Target, a bacterial protein annotated as a transmembrane protein (the sequence may be a single domain of it): MPSTPADVLDFWFDSATEALWFARSDAFDARIRERFGDTLTAARRGDLDDWAQTPDGWLALLIVRDQFSRNLYRNDARAWSDDQATQAIALEGMARGLDLGLSPLQRVFAYLPLEHAESTDLQKHCVRLFEGLAASQPAATRSRFDDFLDYARHHHDVIERFGRFPHRNAVLGRTDTPAEQAYMASPGAGF

Starting design, a 64-residue minibinder: MDDPREIIRRFREAYQDDGFEVDFSDLFEIYASMSSIDSAEEREEAAELMRFFARRLLRQRAER

Structure prediction before any mutation:
């Protein structure tokens, strides 16, 4: 059976999956590869672009392109090589207000493609989106969204400082500057 | 920020130019201008330009 937007969203937002969103797990990666590997290939070919007609389909497409590529392509330039296409899809959907049809937690993943951009403009906009999202949360849930905002600000600060993510340099065959070398030696490098 | 109508006019002209190379800053410029547009008709036009140029940028990447 071919994967659907619902298959992707049911998988990703299952409570057991939430614990693994930002963790490194070979078993989790293998599960994504087995279940959604063909879906990622189809997405990168443009075969799933019509998913972006609805908020759920658009979010599912963004998760496949942005998140699953990172799970499937460890230490591989393909984790990032399609990022600009994903960012274009994200911006086009936001221009239509598709993010406004999503829950706050779902919006986090709709905005993450912008957080991953080696672009000052996208980084500034991404921080503004996460600021708005955190400000919209009641006190009981605010701290979780402040954490998401903190990550967005950290990504922005790296791009503001270097114009790119130095942790990608080795895989992309890019030579570190002395400043990037010093940064890569710090505990927070690489997120 | 430039007048949103001037931004729309520039990209409407670019729409007719098959040789126009769109980059990501162009896409963002259209997107950012939409918050300043009061007219529903003009917002819809900006959204259409956004859709068109997003697809052109994707096509350009595929041809690299």

The site is helical. It consists mainly of the target's stretch from Ser81 to Arg96, together with Asp121, Leu122 and His125. Leucines and small alanines offer a nonpolar surface, accompanied by charged side chains such as Glu92 and Arg96. The binder meets it with Phe24, Leu27, Phe28, Tyr31 and Met34 from helix 2, and Met50, Arg51, Ala54, Leu58 and Arg61 from helix 3. Throughout, residues numbered 81 or higher belong to the target and the others to the binder.

All structures and binding changes here are computational predictions, not laboratory observations. Each candidate makes one change to the running best, which is initially the starting design.

Per the model, the first change, Y31K, probably lowers affinity for the target sharply. The binder's Tyr31, on helix 2, lies against the target's Leu91, Met94, Ala95 and His125, and hydrogen-bonds to that histidine. With lysine, no reliable bound arrangement emerges. A flexible, charged chain is presumably a poor substitute for a broad ring on this mostly nonpolar patch. Tyrosine stays.

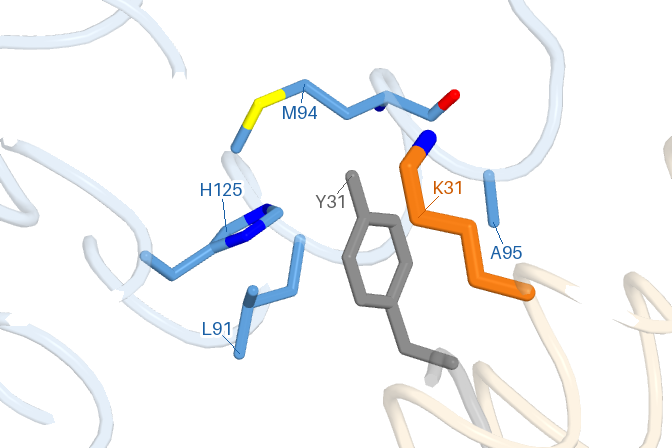
Y31K beside the target's Leu91, Met94, Ala95 and His125, with the old side chain gray, the new one orange and target residues blue. Dashes in these pictures mark polar contacts in a single prediction; the text goes by what most predictions agree on, which may be fewer bonds.

Carrying F28A, the binder is predicted to bind less well than the running best. Phe28, one turn earlier on helix 2, rests against the target's Asp121 and Leu122. Alanine cuts the side chain back to a methyl group, which likely leaves that surface uncovered, although the variant's placement is too uncertain to confirm this.

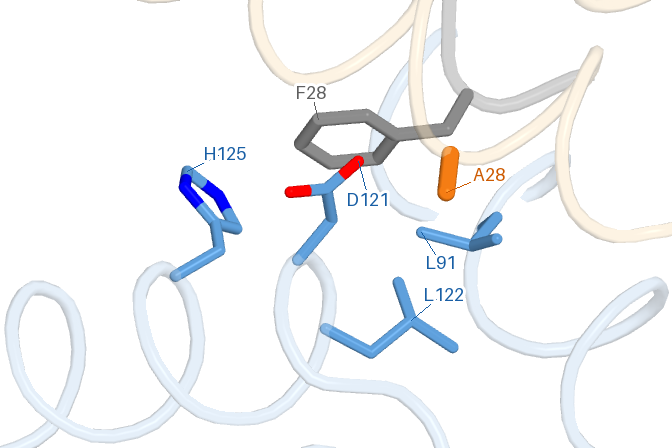
F28A with the target's Leu91, Asp121, Leu122 and His125.

A change is made to helix 3: L57E. The predicted outcome for binding is a large decline. Leu57 only grazes the target's Ala88, so lost contact hardly explains the result, and the variant has no dependable pose to inspect. Glutamate may put a charge too close to nonpolar surface, or disturb the binder's own packing.

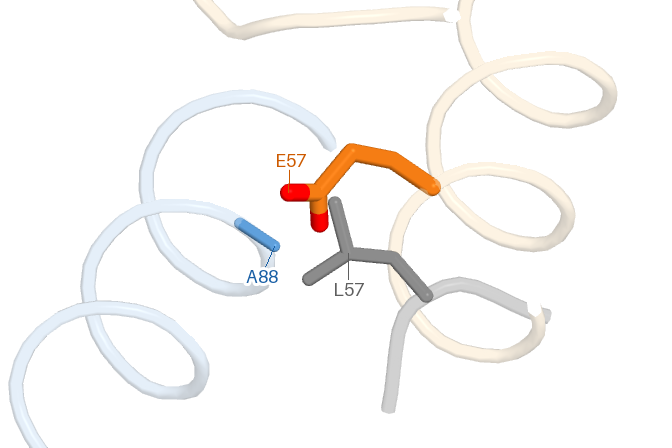
L57E near the target's Ala88.

According to the model, A54V probably boosts affinity greatly. Ala54, on helix 3, touches only the target's Glu92. Valine keeps that contact and also reaches Ala88. Because a target alanine protrudes so little, it can leave room for a larger partner, and valine's two extra methyl groups seem to fill that room. This candidate becomes the running best.

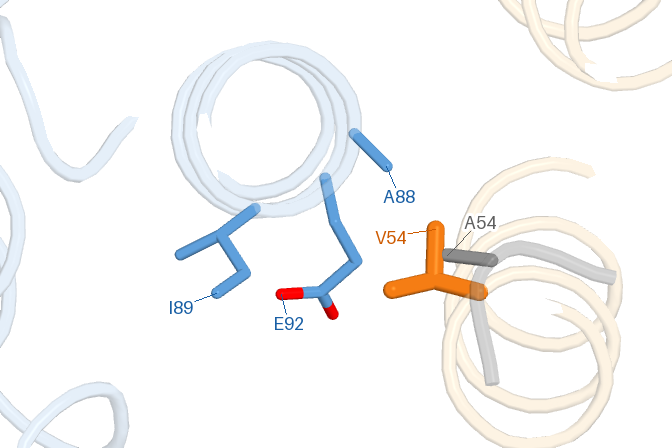
A54V with the target's Ala88, Ile89 and Glu92.

With F28M, the binder is impaired in predicted binding relative to the running best. Methionine touches the same target residues as phenylalanine, Asp121 and Leu122, so the list of partners does not account for the loss. Taken with the alanine result, it suggests that a flat, rigid ring fits here better than a small or flexible nonpolar group.

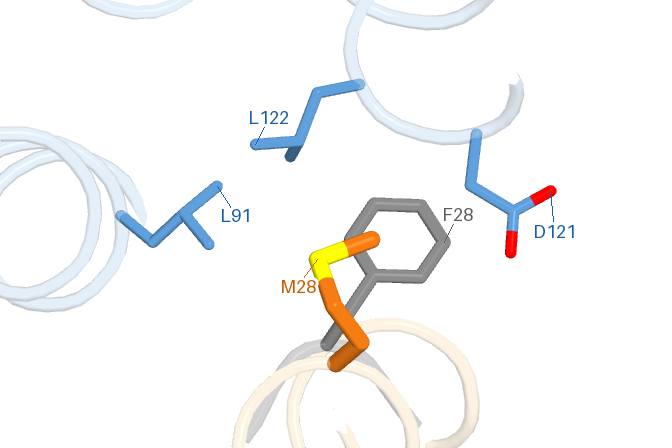
F28M with the target's Leu91, Asp121 and Leu122.

The next change is M50S, and the computed outcome is a steep decline in binding. Met50 extends from helix 3 onto the target's Leu91 and Glu92. With serine, the model cannot place the binder with confidence. A short, polar side chain probably fails to supply the nonpolar bulk needed in this part of the interface.

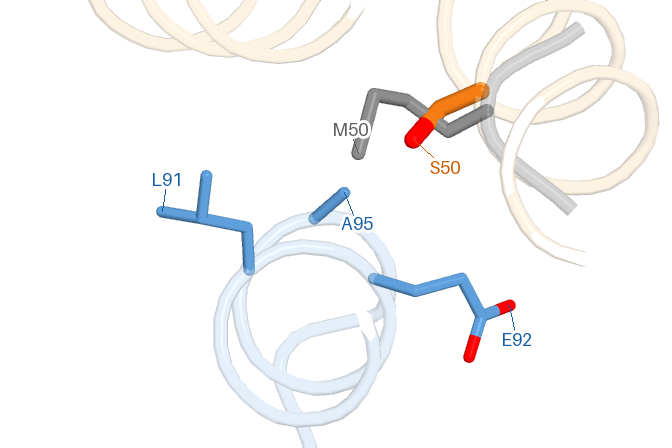
M50S, overlaid on the earlier design's pose, with the target's Leu91, Glu92 and Ala95.

Per the model, A47Q probably raises affinity for the target. Ala47, on helix 3, only brushes the target's Ala95, whereas glutamine is long enough to hydrogen-bond to that residue's backbone. This new bond is the likely source of the gain: even a nonpolar residue offers polar backbone atoms to a partner that can reach them. Gln47 joins Val54 in the running best.

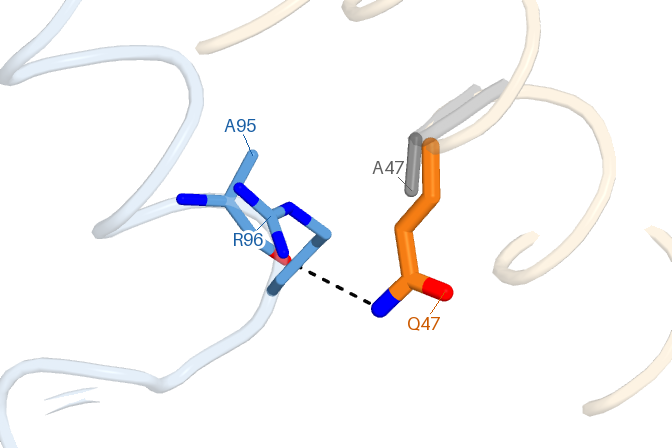
A47Q with the target's Ala95 and Arg96.

Carrying Q47E, the binder is expected to bind more weakly than the running best. Glutamate rests against the target's Arg96, and the binder's Met50 gains contact with Ala95, but the backbone hydrogen bond disappears. Glutamine's amide can donate a hydrogen bond to a carbonyl, while a carboxylate cannot. Proximity to an opposite charge apparently does not make up for that, and glutamine is kept.

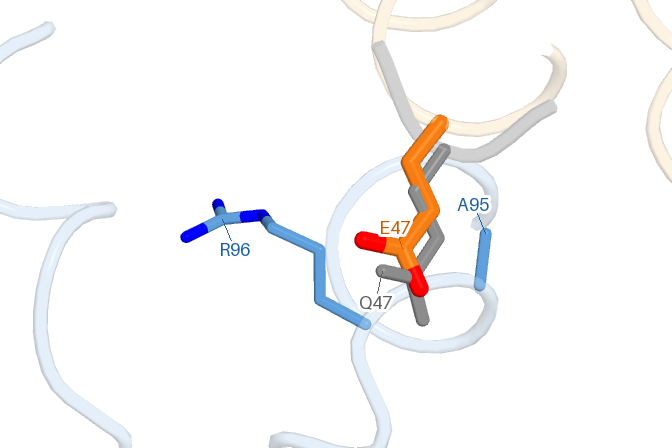
Q47E with the target's Ala95 and Arg96.

Another candidate introduces R51N on helix 3. The predicted outcome for binding is a decline. Arg51 lies against the target's Glu92. Asparagine keeps this contact and adds a hydrogen bond to it, while the binder's Phe28 picks up Leu91. These contacts do not explain the loss. Asparagine's low preference for helices is one possible cause.

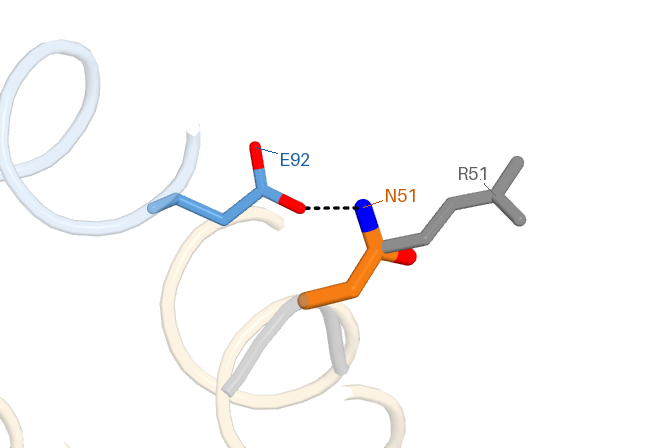
R51N beside the target's Glu92.

The model indicates that F24M probably boosts affinity. Phe24, on helix 2, contacts the target's Gln87, Ala88, Leu91 and Leu122. Methionine keeps the first two, gives up both leucines and adds Gln84. Meanwhile the binder's Phe28 gains Leu91 and His125, and Arg51 loosens its contact with Glu92. The slimmer side chain may let the neighboring ring settle more fully onto the target. Met24 is carried forward with Gln47 and Val54.

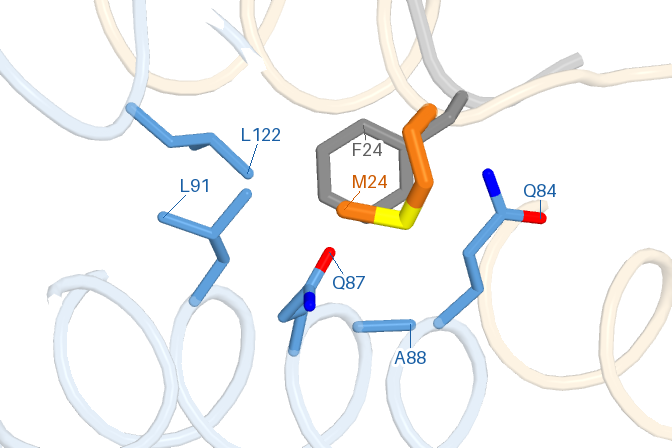
F24M with the target's Gln84, Gln87, Ala88, Leu91 and Leu122.

With D18E, the binder is essentially unchanged in predicted binding. Position 18 sits in a loop, where neither aspartate nor glutamate makes lasting contact with the target. The change preserves the charge and adds one methylene group away from the interface, so there is little reason for an effect. Aspartate is retained.

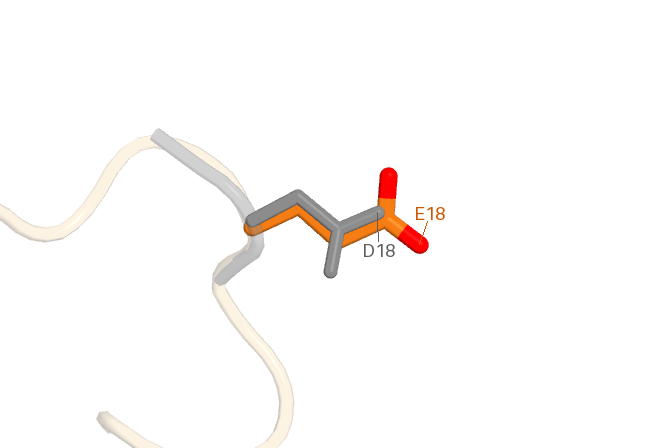
D18E, with no target residue close enough to draw.

A change is made next door in the same loop: G19S. The computed outcome is no appreciable change in binding. Neither glycine nor serine engages the target steadily. Elsewhere, the binder's Arg51 regains its contact with Glu92, without evident benefit. The running best stays as it is.

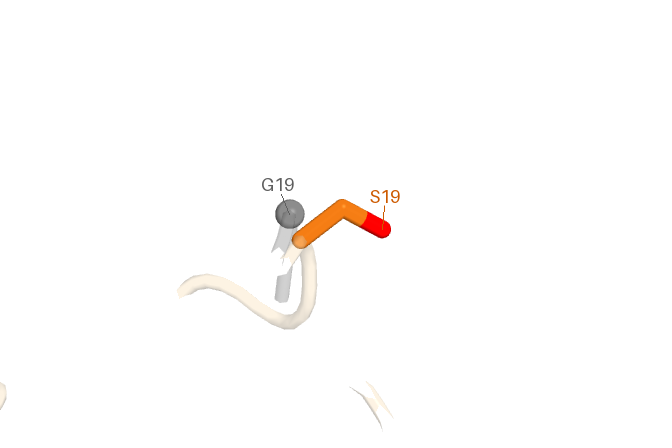
G19S, with no target residue within drawing range.

Per the model, R51H probably does little to alter affinity. In the running best, Arg51 only skims the target's Glu92 and Arg96. Histidine sits against Glu92 and hydrogen-bonds to it, while the binder's Leu58 loses contact with Ile89. The two effects may cancel, or the bond may be worth little because water competes for the same partners.

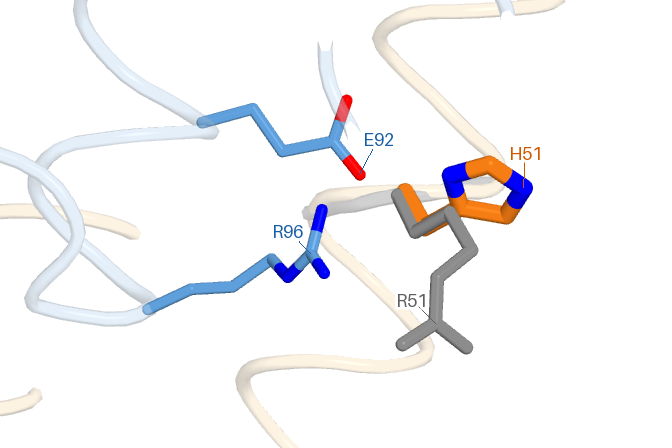
R51H with the target's Glu92 and Arg96.

Carrying R51F, the binder is expected to bind about as well as the running best. The phenyl ring makes only glancing contact with the target's Glu92. The binder's Met50 gains Ala95, and Leu58 again loses Ile89. Replacing a charge with a nonpolar ring to so little effect suggests that position 51 is peripheral. Arginine remains.

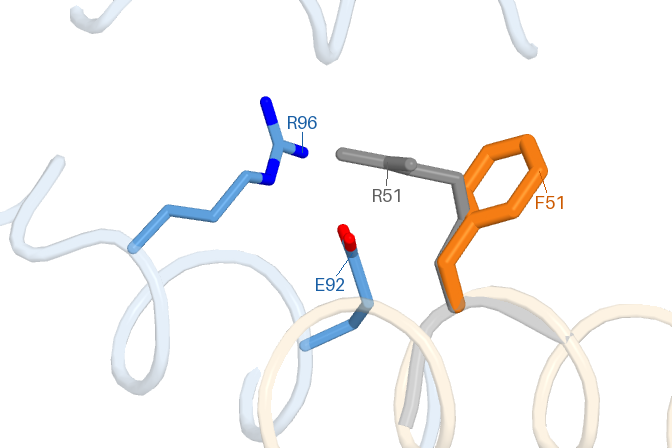
R51F with the target's Glu92 and Arg96.

The change Y31K is now made in the background of Met24, Gln47 and Val54. The predicted outcome is a large decline in binding. Tyr31 still covers the target's Leu91, Met94, Ala95 and His125 and hydrogen-bonds to the histidine, and lysine again leaves no trustworthy pose. The gains elsewhere evidently cannot compensate, though this change does not separate the value of the ring from that of its hydroxyl or the cost of the new charge.

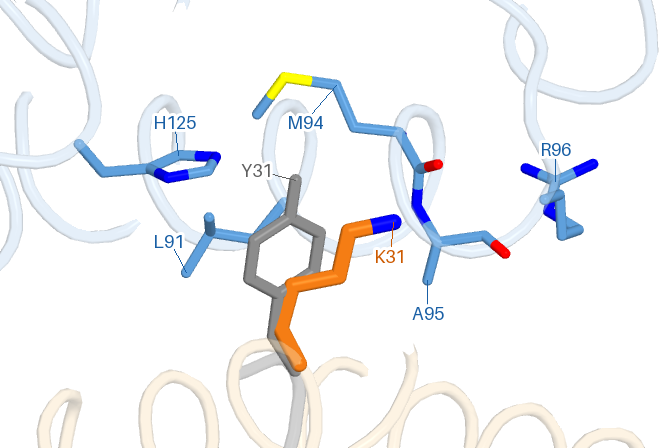
Y31K, overlaid on the earlier design's pose, with the target's Leu91, Met94, Ala95, Arg96 and His125.

By the model's estimate, F28Y probably leaves affinity about where it was. Tyrosine preserves all of phenylalanine's contacts, with the target's Leu91, Asp121, Leu122 and His125, and adds a hydrogen bond to Arg128. Since alanine and methionine both fall short here, the ring appears to be what counts, with the extra bond adding little. Phe28 is kept.

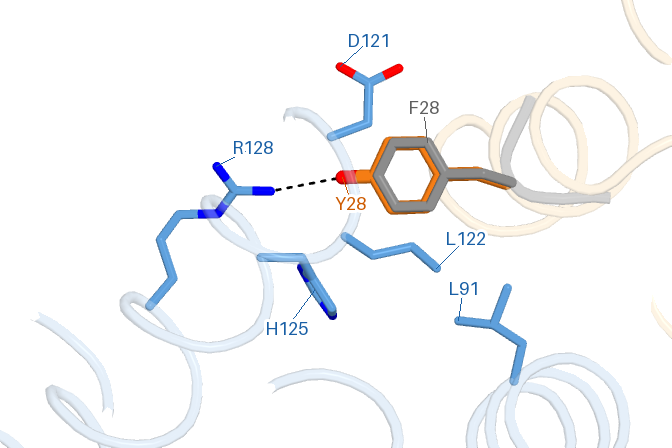
F28Y with the target's Leu91, Asp121, Leu122, His125 and Arg128.

With R51M, the binder is on a par with the running best in predicted binding. Methionine lies against the target's Glu92, which arginine only skims, yet the closer contact brings no clear gain. Arginine, histidine, phenylalanine and methionine all perform alike here, and only asparagine, tried in an earlier background, does worse. The change is not adopted.

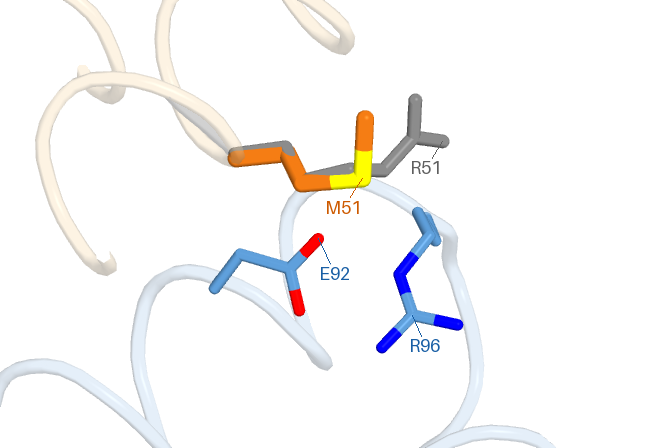
R51M with the target's Glu92 and Arg96.

A change is made at the adjacent position: M50L. The predicted outcome for binding is no real change. Leucine holds on to the target's Glu92 but loses Leu91, while the binder's Gln47 gains contact with Arg96. Set beside the serine result, this suggests that position 50 needs a sizable nonpolar side chain, with some freedom of shape. Methionine stays.

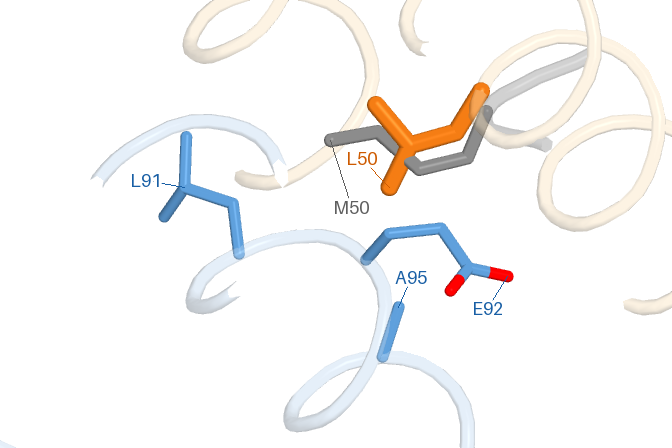
M50L with the target's Leu91, Glu92 and Ala95.

The best design overall carries F24M, A47Q and A54V. It is predicted to bind far better than the starting design, and its interface is modelled with confidence.

Final design: MDDPREIIRRFREAYQDDGFEVDMSDLFEIYASMSSIDSAEEREEAQELMRFFVRRLLRQRAER

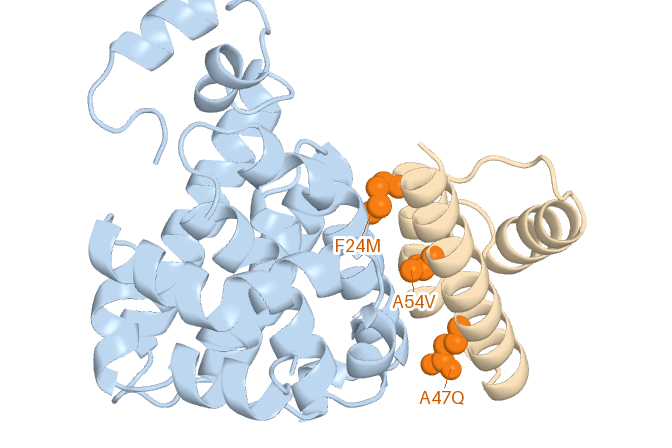
The whole final complex, with the target pale blue, the binder pale orange and the side chains that differ from the start as orange spheres.

What the predictions favor for this target is close, largely nonpolar packing from two binder helices. On helix 2, that means Tyr31 over the target's Leu91, Met94, Ala95 and His125, an aromatic ring at 28 against Leu122 and its neighbors, and methionine in preference to phenylalanine at 24. On helix 3, they favor valine at 54 against Ala88 and Glu92, methionine or leucine at 50, and glutamine at 47 to hydrogen-bond to the backbone of Ala95. The binder's Leu27, Met34, Leu58 and Arg61 complete the interface, but are never varied, so their requirements remain unknown.

The predictions argue against lysine at 31, glutamate at 47 or 57, serine at 50, asparagine at 51 and loss of the ring at 28. Position 51 is otherwise tolerant, and the conservative loop changes at 18 and 19 make little difference. An added hydrogen bond is no guarantee of better predicted binding: the one to the target's backbone accompanies a gain, while those to Glu92 and Arg128 do not.